Student: The target is a DUF488 domain-containing protein from Flavobacteriales, and these are the sequences.

Target: MKINLKRIYQAKENSDGFRILVDKIYPRGIKKENLDVDLWDKEIAPSDTLRKAFHASDDFETFKTSYWEELSGNPHTADFLQLLQGKEVITLLTASKDVNHCQLPILQEFIEASISKEPS

Starting minibinder: EWIDISKEEALKILEEKGKEFLPFVKKARAVKVKEGKDYVIVNLKLPEEDGIEPILRLIFYVVNGKNFAFVIYWEKKGDRWVIINAFRVEIKQ

Predicted starting complex, target first:
Amino acid sequence: MKINLKRIYQAKENSDGFRILVDKIYPRGIKKENLDVDLWDKEIAPSDTLRKAFHASDDFETFKTSYWEELSGNPHTADFLQLLQGKEVITLLTASKDVNHCQLPILQEFIEASISKEPS
Amino acid sequence: EWIDISKEEALKILEEKGKEFLPFVKKARAVKVKEGKDYVIVNLKLPEEDGIEPILRLIFYVVNGKNFAFVIYWEKKGDRWVIINAFRVEIKQ
Repeated sequence: MKINLKRIYQAKENSDGFRILVDKIYPRGIKKENLDVDLWDKEIAPSDTLRKAFHASDDFETFKTSYWEELSGNPHTADFLQLLQGKEVITLLTASKDVNHCQLPILQEFIEASISKEPS
Repeated sequence: EWIDISKEEALKILEEKGKEFLPFVKKARAVKVKEGKDYVIVNLKLPEEDGIEPILRLIFYVVNGKNFAFVIYWEKKGDRWVIINAFRVEIKQ
């Protein structure tokens, strides 16, 4: 499984595979008919409390551990992981300006830890 | 990187990280471990039944001084892997 991290504002590419928006808040400046994603999963996105705390502190280490706790404790997580099974390419999307300084790399690592196949 | 380990080695790891999972090590046919920066994954391959191989994946991590395991129960049939359940457990010391 390949996981890409992109901004929702970047052009869709055929190589993106299954496209998932992982934000609680709808992206500004995109009409609903133009939201080109296969899934908007608000439940897997960081809580509003955690998002606001990270915005205020810029403490990525605390954000990472807290989001990992939210993911692991969320009853929706099993369904989310089951949905991803069998997909060859997934693209995680956010409105955040820096895809490497947000929830996306944390969620990528959580998915990889959870569903990566061990070598036979 | 996944590493094959013995049952004896697996018992030592779980004695430290999660004693409640020790009974599964006794049943396990094979154990693999993968270390990440902030977590450790232990895969317990359980006995096959009716062409289905159960796999218990344990992801151990720490948040605010508390120890957790994210538990994923897999079923493997041939090349197909299916998650049956996934949930968090707090590890009490």

Tutor: Every structure and every effect on binding here is a computed prediction, not a measurement.

Student: What does the binder substitution W74Y do?

Tutor: It gives a predicted gain. On the binder's fourth strand, Trp74 rests against target Ile115, whereas Tyr74 hydrogen-bonds to the backbone of target Ser114. Tyrosine stays aromatic and offers a hydroxyl at its tip, which may suit this spot better. This design becomes the parent, the best so far, on which the next substitutions are made.

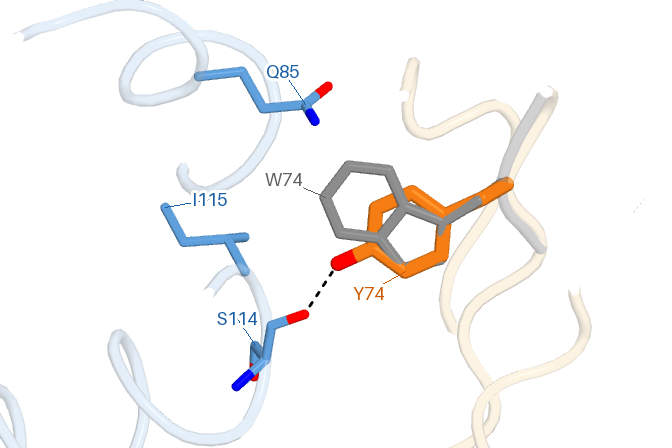
W74Y near target Gln85, Ser114 and Ile115, with the old side chain gray, the new one orange and target residues blue. In every panel, a dashed line is a polar contact in that particular model; the text goes by what most predictions agree on, which may be fewer bonds.

Student: And Y39M together with F70I?

Tutor: The predicted loss is large, and the model cannot place the binder with confidence. In the parent, Tyr39 on the second strand lies against target Trp68, Glu109 and Ala113, while Phe70 on the fourth covers target Ser72, Thr77, Leu81 and Phe110. Both replacements are hydrophobic, so ring shape may matter, though we cannot divide the blame. The parent stays.

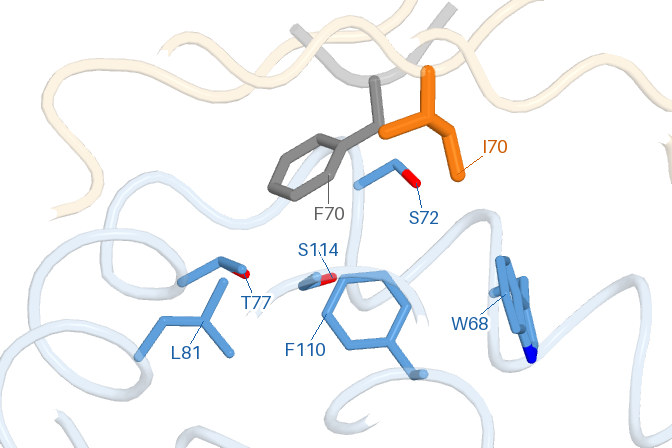
F70I beside target Trp68, Ser72, Thr77, Leu81, Phe110 and Ser114.

Student: How does K32R fare?

Tutor: Predicted binding is essentially unchanged. Lys32, on the binder's first strand, leans on target Glu118. Arginine keeps that contact, adds a salt bridge to it, and hydrogen-bonds to the backbone of target Pro119. Such bonds may be worth little on an exposed tail, where water competes for them. Lysine is retained.

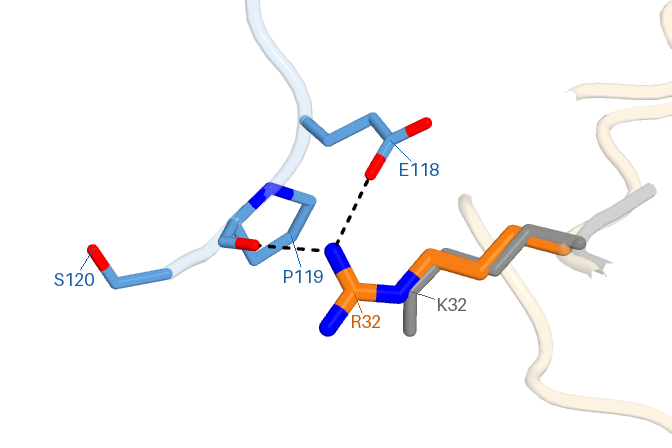
K32R with target Glu118, Pro119 and Ser120.

Student: What about I41V with V63I?

Tutor: Again the prediction hardly moves, and neither is kept. The binder's Val41 reaches target Ala113 just as isoleucine does. On the third strand, Ile63 holds on to target Glu69 but loses valine's contact with target Thr65. These positions seem to tolerate small exchanges between branched hydrophobic residues, unless the effects cancel.

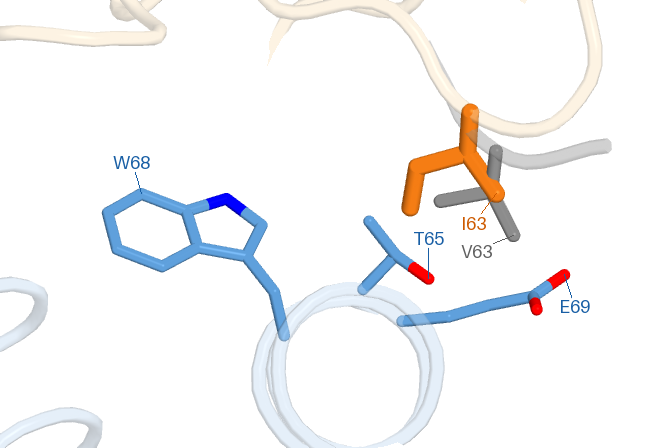
V63I next to target Thr65, Trp68 and Glu69.

Student: Suppose we take Y39Q and A86D.

Tutor: That pair brings a large predicted loss and is dropped. The binder's Gln39 still meets target Trp68 and Ala113, but no longer Glu109. On the fifth strand, Asp86 sits against target Ala78 as alanine does, putting a charge beside a nonpolar group. Either the missing ring or the poorly accommodated charge could be responsible.

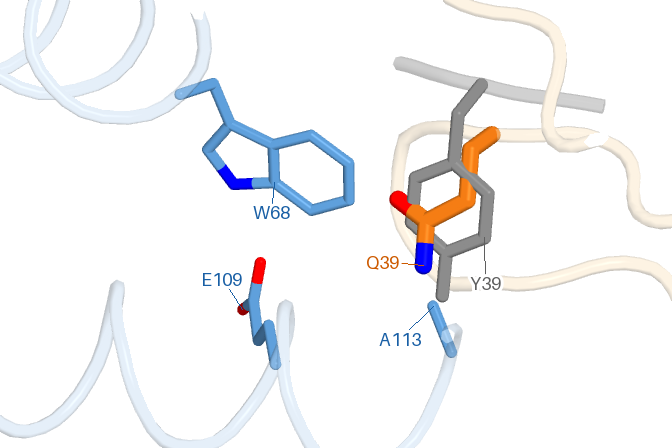
Y39Q among target Trp68, Glu109 and Ala113.

Student: What happens with R57A and F68Y?

Tutor: Predicted binding falls sharply, so the parent stands. From the binder's third strand, Arg57 hydrogen-bonds to the backbone of target Ala113, Ser114 and Ser116, where a helix ends. Exposed carbonyls at a helix end are natural partners for arginine, and alanine makes no lasting contact there. Binder residue 68 only grazes target Glu69 with either ring, so losing arginine is the likelier cause.

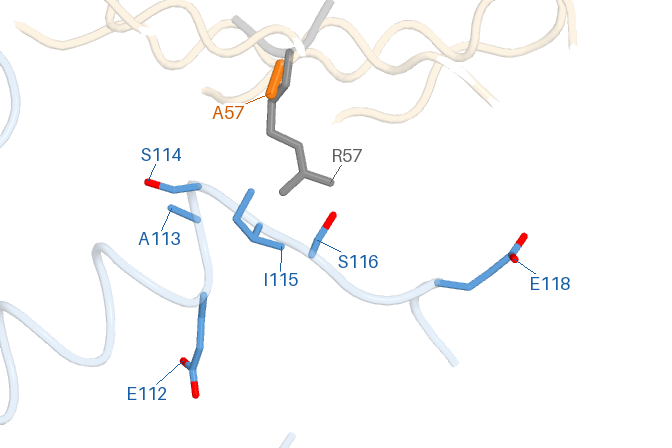
R57A facing target Glu112 through Ser116, and Glu118.

Student: And F70M by itself?

Tutor: This single substitution causes a large predicted loss and is discarded. The binder's Met70 keeps target Ser72 but gives up Thr77, Leu81 and Phe110. A thin, flexible chain apparently cannot cover this largely hydrophobic patch as a flat ring does. That also fits the earlier result with isoleucine here.

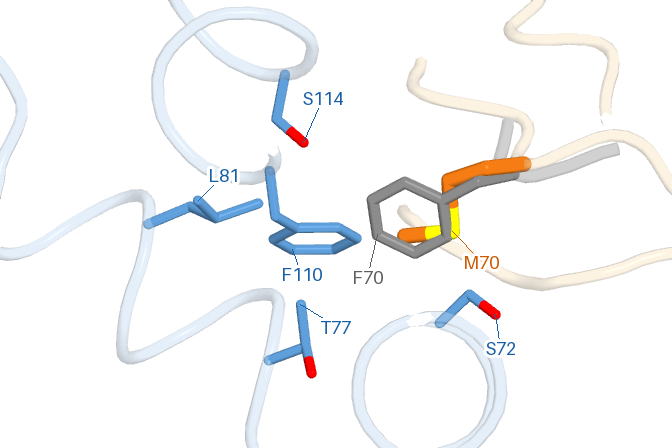
F70M with target Ser72, Thr77, Leu81, Phe110 and Ser114.

Student: How do K45Y and R57N compare with the parent?

Tutor: They show a large predicted loss, and neither carries forward. Lys45, on the binder's second strand, forms a salt bridge with target Glu118, which tyrosine reduces to a hydrogen bond. Binder Asn57 bonds to target Ser116 but seems too short to reproduce arginine's hold on the helix end. Both substitutions remove positive charge near an acidic residue, and both may contribute.

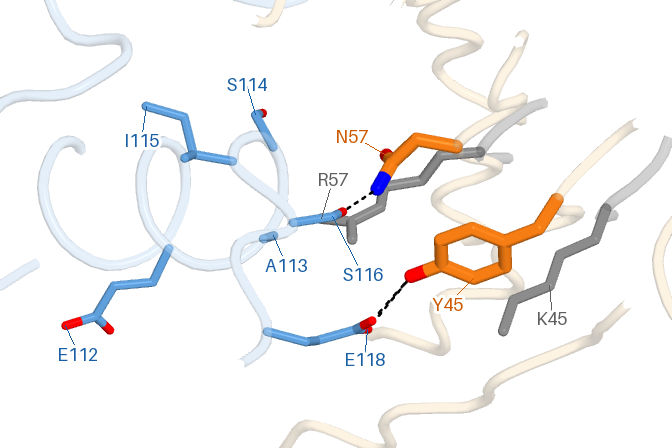
R57N and K45Y near target Glu112 through Ser116, and Glu118.

Student: What comes of K32L with Y61W?

Tutor: Another large predicted loss, leaving the parent in place. Binder Leu32 has no stable contact where lysine meets target Glu118. On the third strand, Tyr61 touches target Trp68 and Ser72 and hydrogen-bonds to the serine, while Trp61 keeps only the Trp68 contact. The larger ring may fit poorly, but its effect is tangled with that of the leucine.

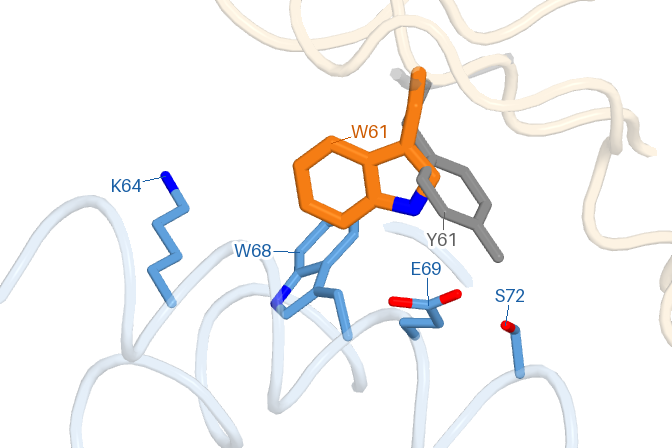
Y61W beside target Lys64, Trp68, Glu69 and Ser72.

Student: What does W2F do alone?

Tutor: It produces a plain predicted loss, so tryptophan stays. This residue lies in the loop at the binder's N-terminus, and both rings contact target Glu118 and Pro119. The contacts therefore don't explain the result. Tryptophan's broader face may simply cover the proline and its neighbour better.

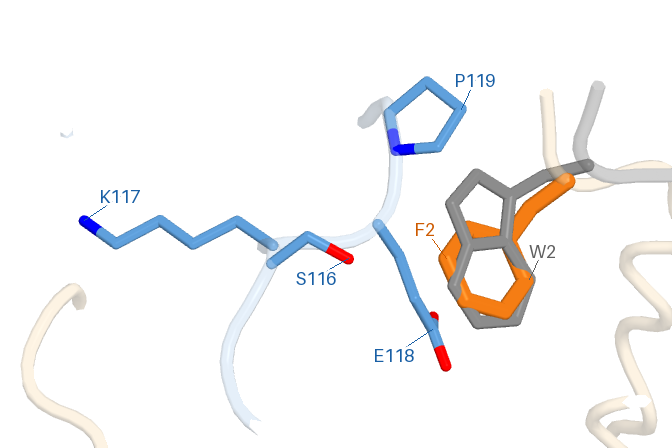
W2F with target Ser116, Lys117, Glu118 and Pro119.

Student: And R57D combined with A86W?

Tutor: The model predicts a large loss and finds no reliable binding arrangement, so we keep the parent. Binder Asp57 would bring negative charge toward the target carbonyls that arginine satisfies. Binder Trp86 would put great bulk where alanine fits against target Ala78. Both are plausible problems, but neither can be confirmed from so uncertain a structure.

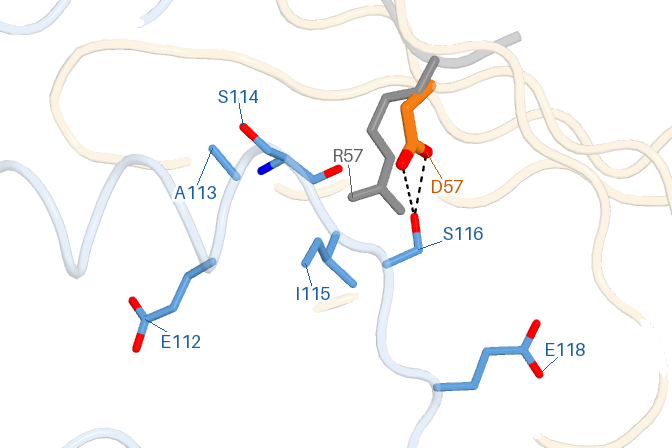
R57D opposite target Glu112 through Ser116, and Glu118.

Student: Where do W2M and W81Y leave us?

Tutor: With a large predicted loss and the same parent. Binder Met2 has no lasting hold on the target's tail. On the fifth strand, Tyr81 preserves the backbone hydrogen bond to target Gln85 but touches target Pro119 in place of Glu118. Binder Lys32, Asn43 and Lys45 also lose Glu118, suggesting that one or both tryptophans help position the tail.

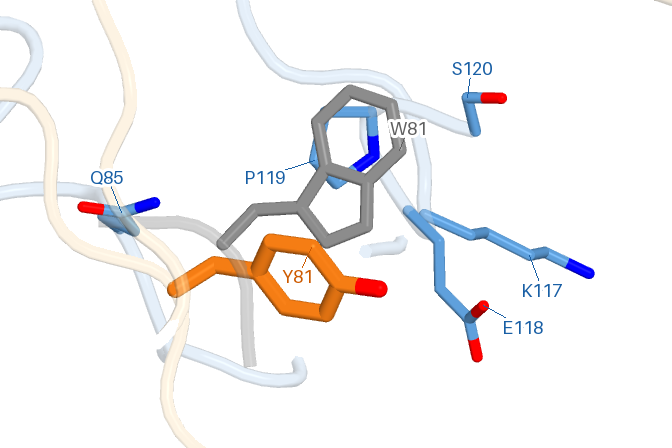
W81Y near target Gln85 and Lys117 through Ser120.

Student: What about I83S and F87W?

Tutor: A plain predicted loss rules them out. Ile83, on the binder's fifth strand, nestles against target Leu81, Gln82 and Gln85, with backbone hydrogen bonds to the glutamines. Serine merely brushes Gln82. Binder Phe87 scarcely reaches target Ser72, and tryptophan finds no regular partner. The lost hydrophobic bulk at 83 looks the more likely cause.

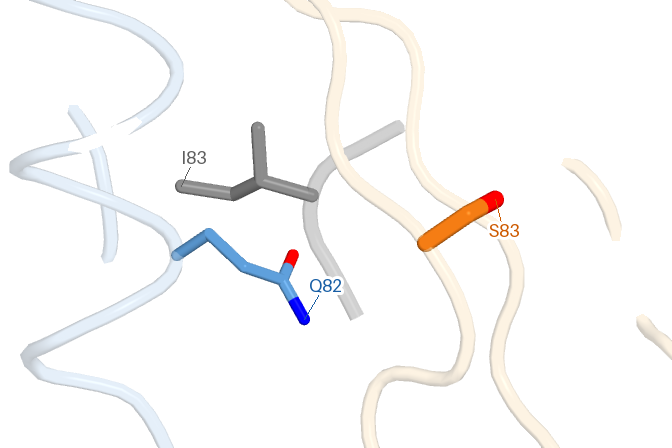
I83S beside target Gln82, with the old binder laid onto the new pose.

Student: How do Y61D and Y74E turn out?

Tutor: They give a plain predicted loss and are set aside. Binder Asp61 abandons target Trp68 and Ser72. Binder Glu74 exchanges the hydrogen bond to target Ser114 for a salt bridge with target Lys117, and binder Arg57 loses part of its hold on the helix end. The new charge pair apparently cannot make up for what goes with the rings.

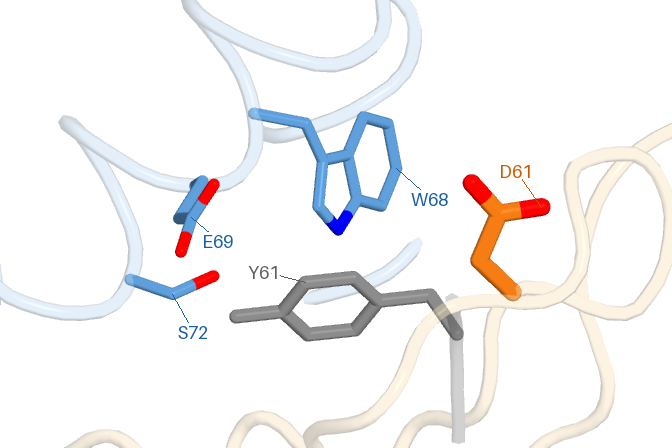
Y61D with target Trp68, Glu69 and Ser72.

Student: And if the pair is K32D and Y74M?

Tutor: Then the predicted loss is large, and the parent remains. Binder Asp32 only skims target Pro119, and Met74 makes no consistent contact. Target Glu118 also loses its bonds to binder Asn43 and Lys45. An added acid may repel that glutamate, although the methionine could share the blame.

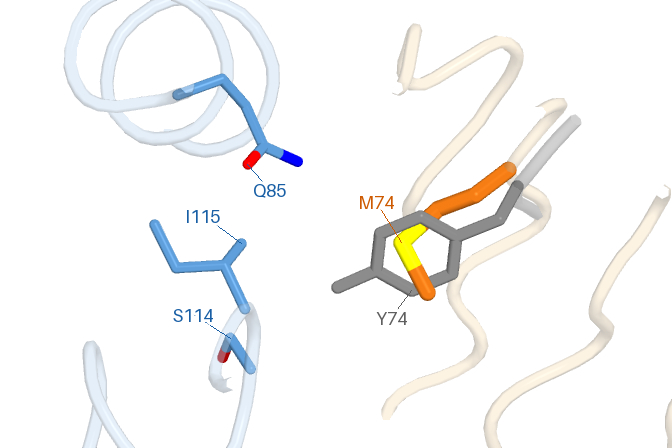
Y74M near target Gln85, Ser114 and Ile115.

Student: What does W2F do in combination with K45L?

Tutor: The outcome is a plain predicted loss, so these go too. Binder Phe2 now makes only glancing contact with target Ser116, Lys117 and Glu118, and Leu45 cannot form lysine's salt bridge to Glu118. Since W2F alone is already unfavorable, this step says little about the worth of that bridge.

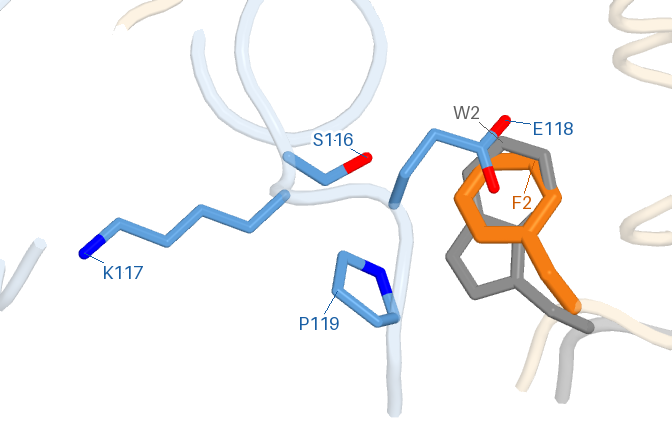
W2F alongside target Ser116 through Pro119.

Student: What is the result of I59E with R88K?

Tutor: A large predicted loss, with no trustworthy placement of the binder, and the parent is kept. Ile59 on the binder's third strand contacts target Trp68 and Ala113, a nonpolar setting where glutamate would probably be costly to bury. Arg88 on the fifth lies over target Ser72 and Gly73 and hydrogen-bonds to the backbone of Glu69. Lysine is the milder change, so I suspect the glutamate, without proof.

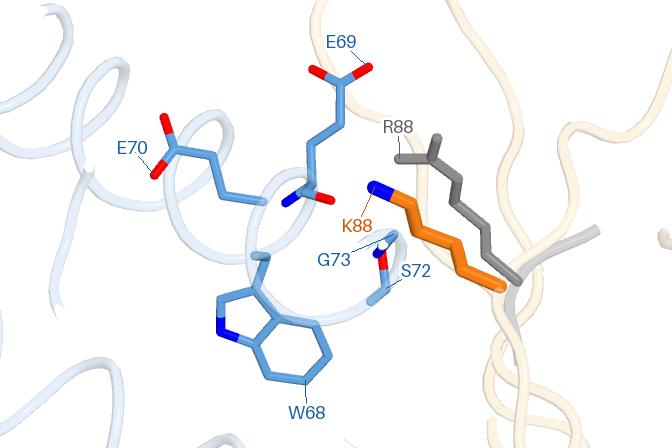
R88K near target Trp68, Glu69, Glu70, Ser72 and Gly73, with the variant laid onto the earlier design's pose.

Student: How about F87G and R88L?

Tutor: This pair yields a predicted gain and becomes the parent. Binder Leu88 stays against target Ser72 and Gly73 while giving up the bond to Glu69, so that bond appears dispensable. Position 87 remains marginal to the interface. Leucine may suit the flat helix surface around the glycine, or Gly87 may let the strand adjust. No new contact explains the gain, and neither substitution can be credited alone.

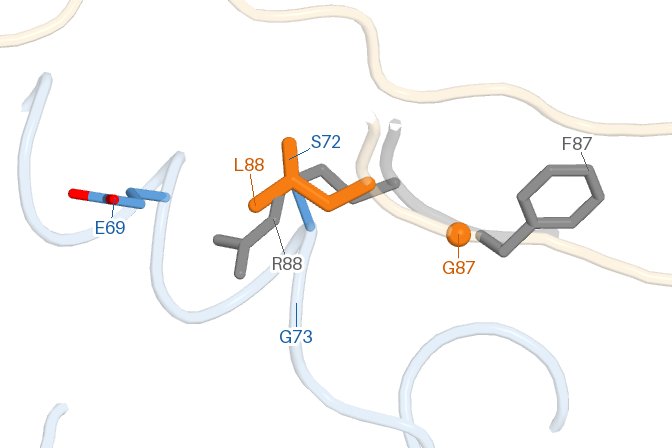
R88L and F87G beside target Glu69, Ser72 and Gly73.

Student: What do K26E and Y61F do to that parent?

Tutor: They bring a predicted gain, and both are kept. Position 26, in the binder's second helix, has no steady target contact either way. Binder Phe61 loses tyrosine's hydrogen bonds to target Ser72 and the Trp68 backbone, but lies against Trp68 and Glu69. Given the tryptophan and aspartate results, a ring of this size may matter more than the hydroxyl, though Glu26 could help indirectly. Binder Tyr74 also loses its bond to target Ser114, so that bond seems inessential.

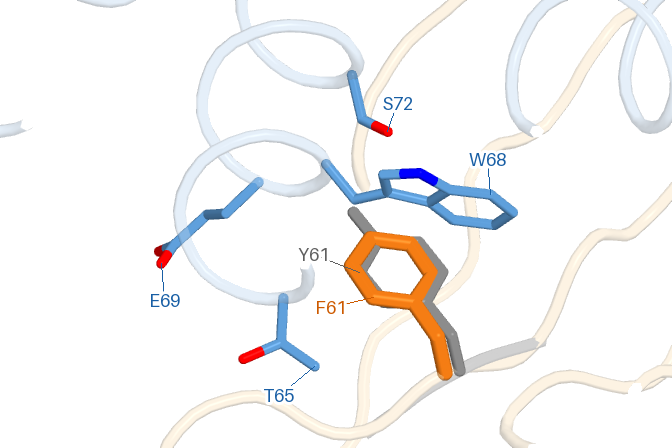
Y61F with target Thr65, Trp68, Glu69 and Ser72.

Student: Which design is best overall?

Tutor: This last one, carrying K26E, Y61F, W74Y, F87G and R88L. It shows a large predicted gain over the start, and its interface is modelled with confidence.

Final minibinder: EWIDISKEEALKILEEKGKEFLPFVEKARAVKVKEGKDYVIVNLKLPEEDGIEPILRLIFFVVNGKNFAFVIYYEKKGDRWVIINAGLVEIKQ

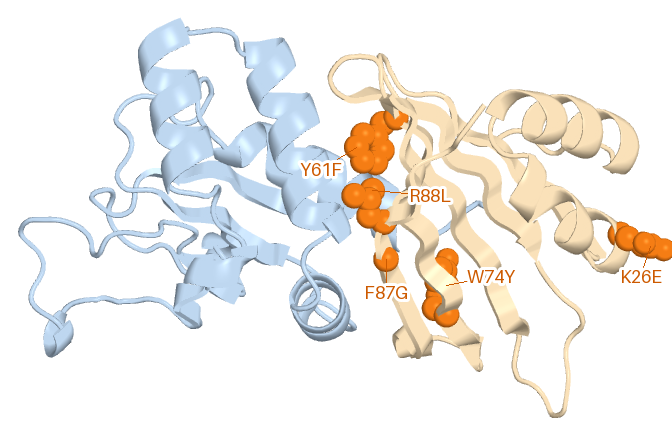
The whole final complex, with the target pale blue, the binder pale orange and side chains that differ from the start as orange spheres.

Student: So what does this target want from a binder?

Tutor: The predictions favor a sheet that lays hydrophobic side chains across the target's helices. Binder Phe70, against target Leu81 and Phe110, has the clearest support. Around target Trp68, the favored residues are binder Tyr39, Ile59 and Phe61. Binder Ile83 covers target Leu81, position 88 accepts leucine over target Gly73, and positions 41 and 63 take valine or isoleucine.

At the target's helix end and tail, the predictions favor binder Arg57 for the backbone carbonyls, tyrosine at 74, tryptophan at 2 and probably 81, and lysine or arginine at 32 near target Glu118.

They argue against trading the central rings for non-aromatic chains, shortening Arg57, putting acids at 32, 57, 59 or 61, and adding bulk or charge at 86. Much of that rests on paired substitutions, so it is less certain than the preferences at 2, 70 and 74. Extra polar bonds alone do not ensure a predicted gain, and close hydrophobic fit appears the better guide.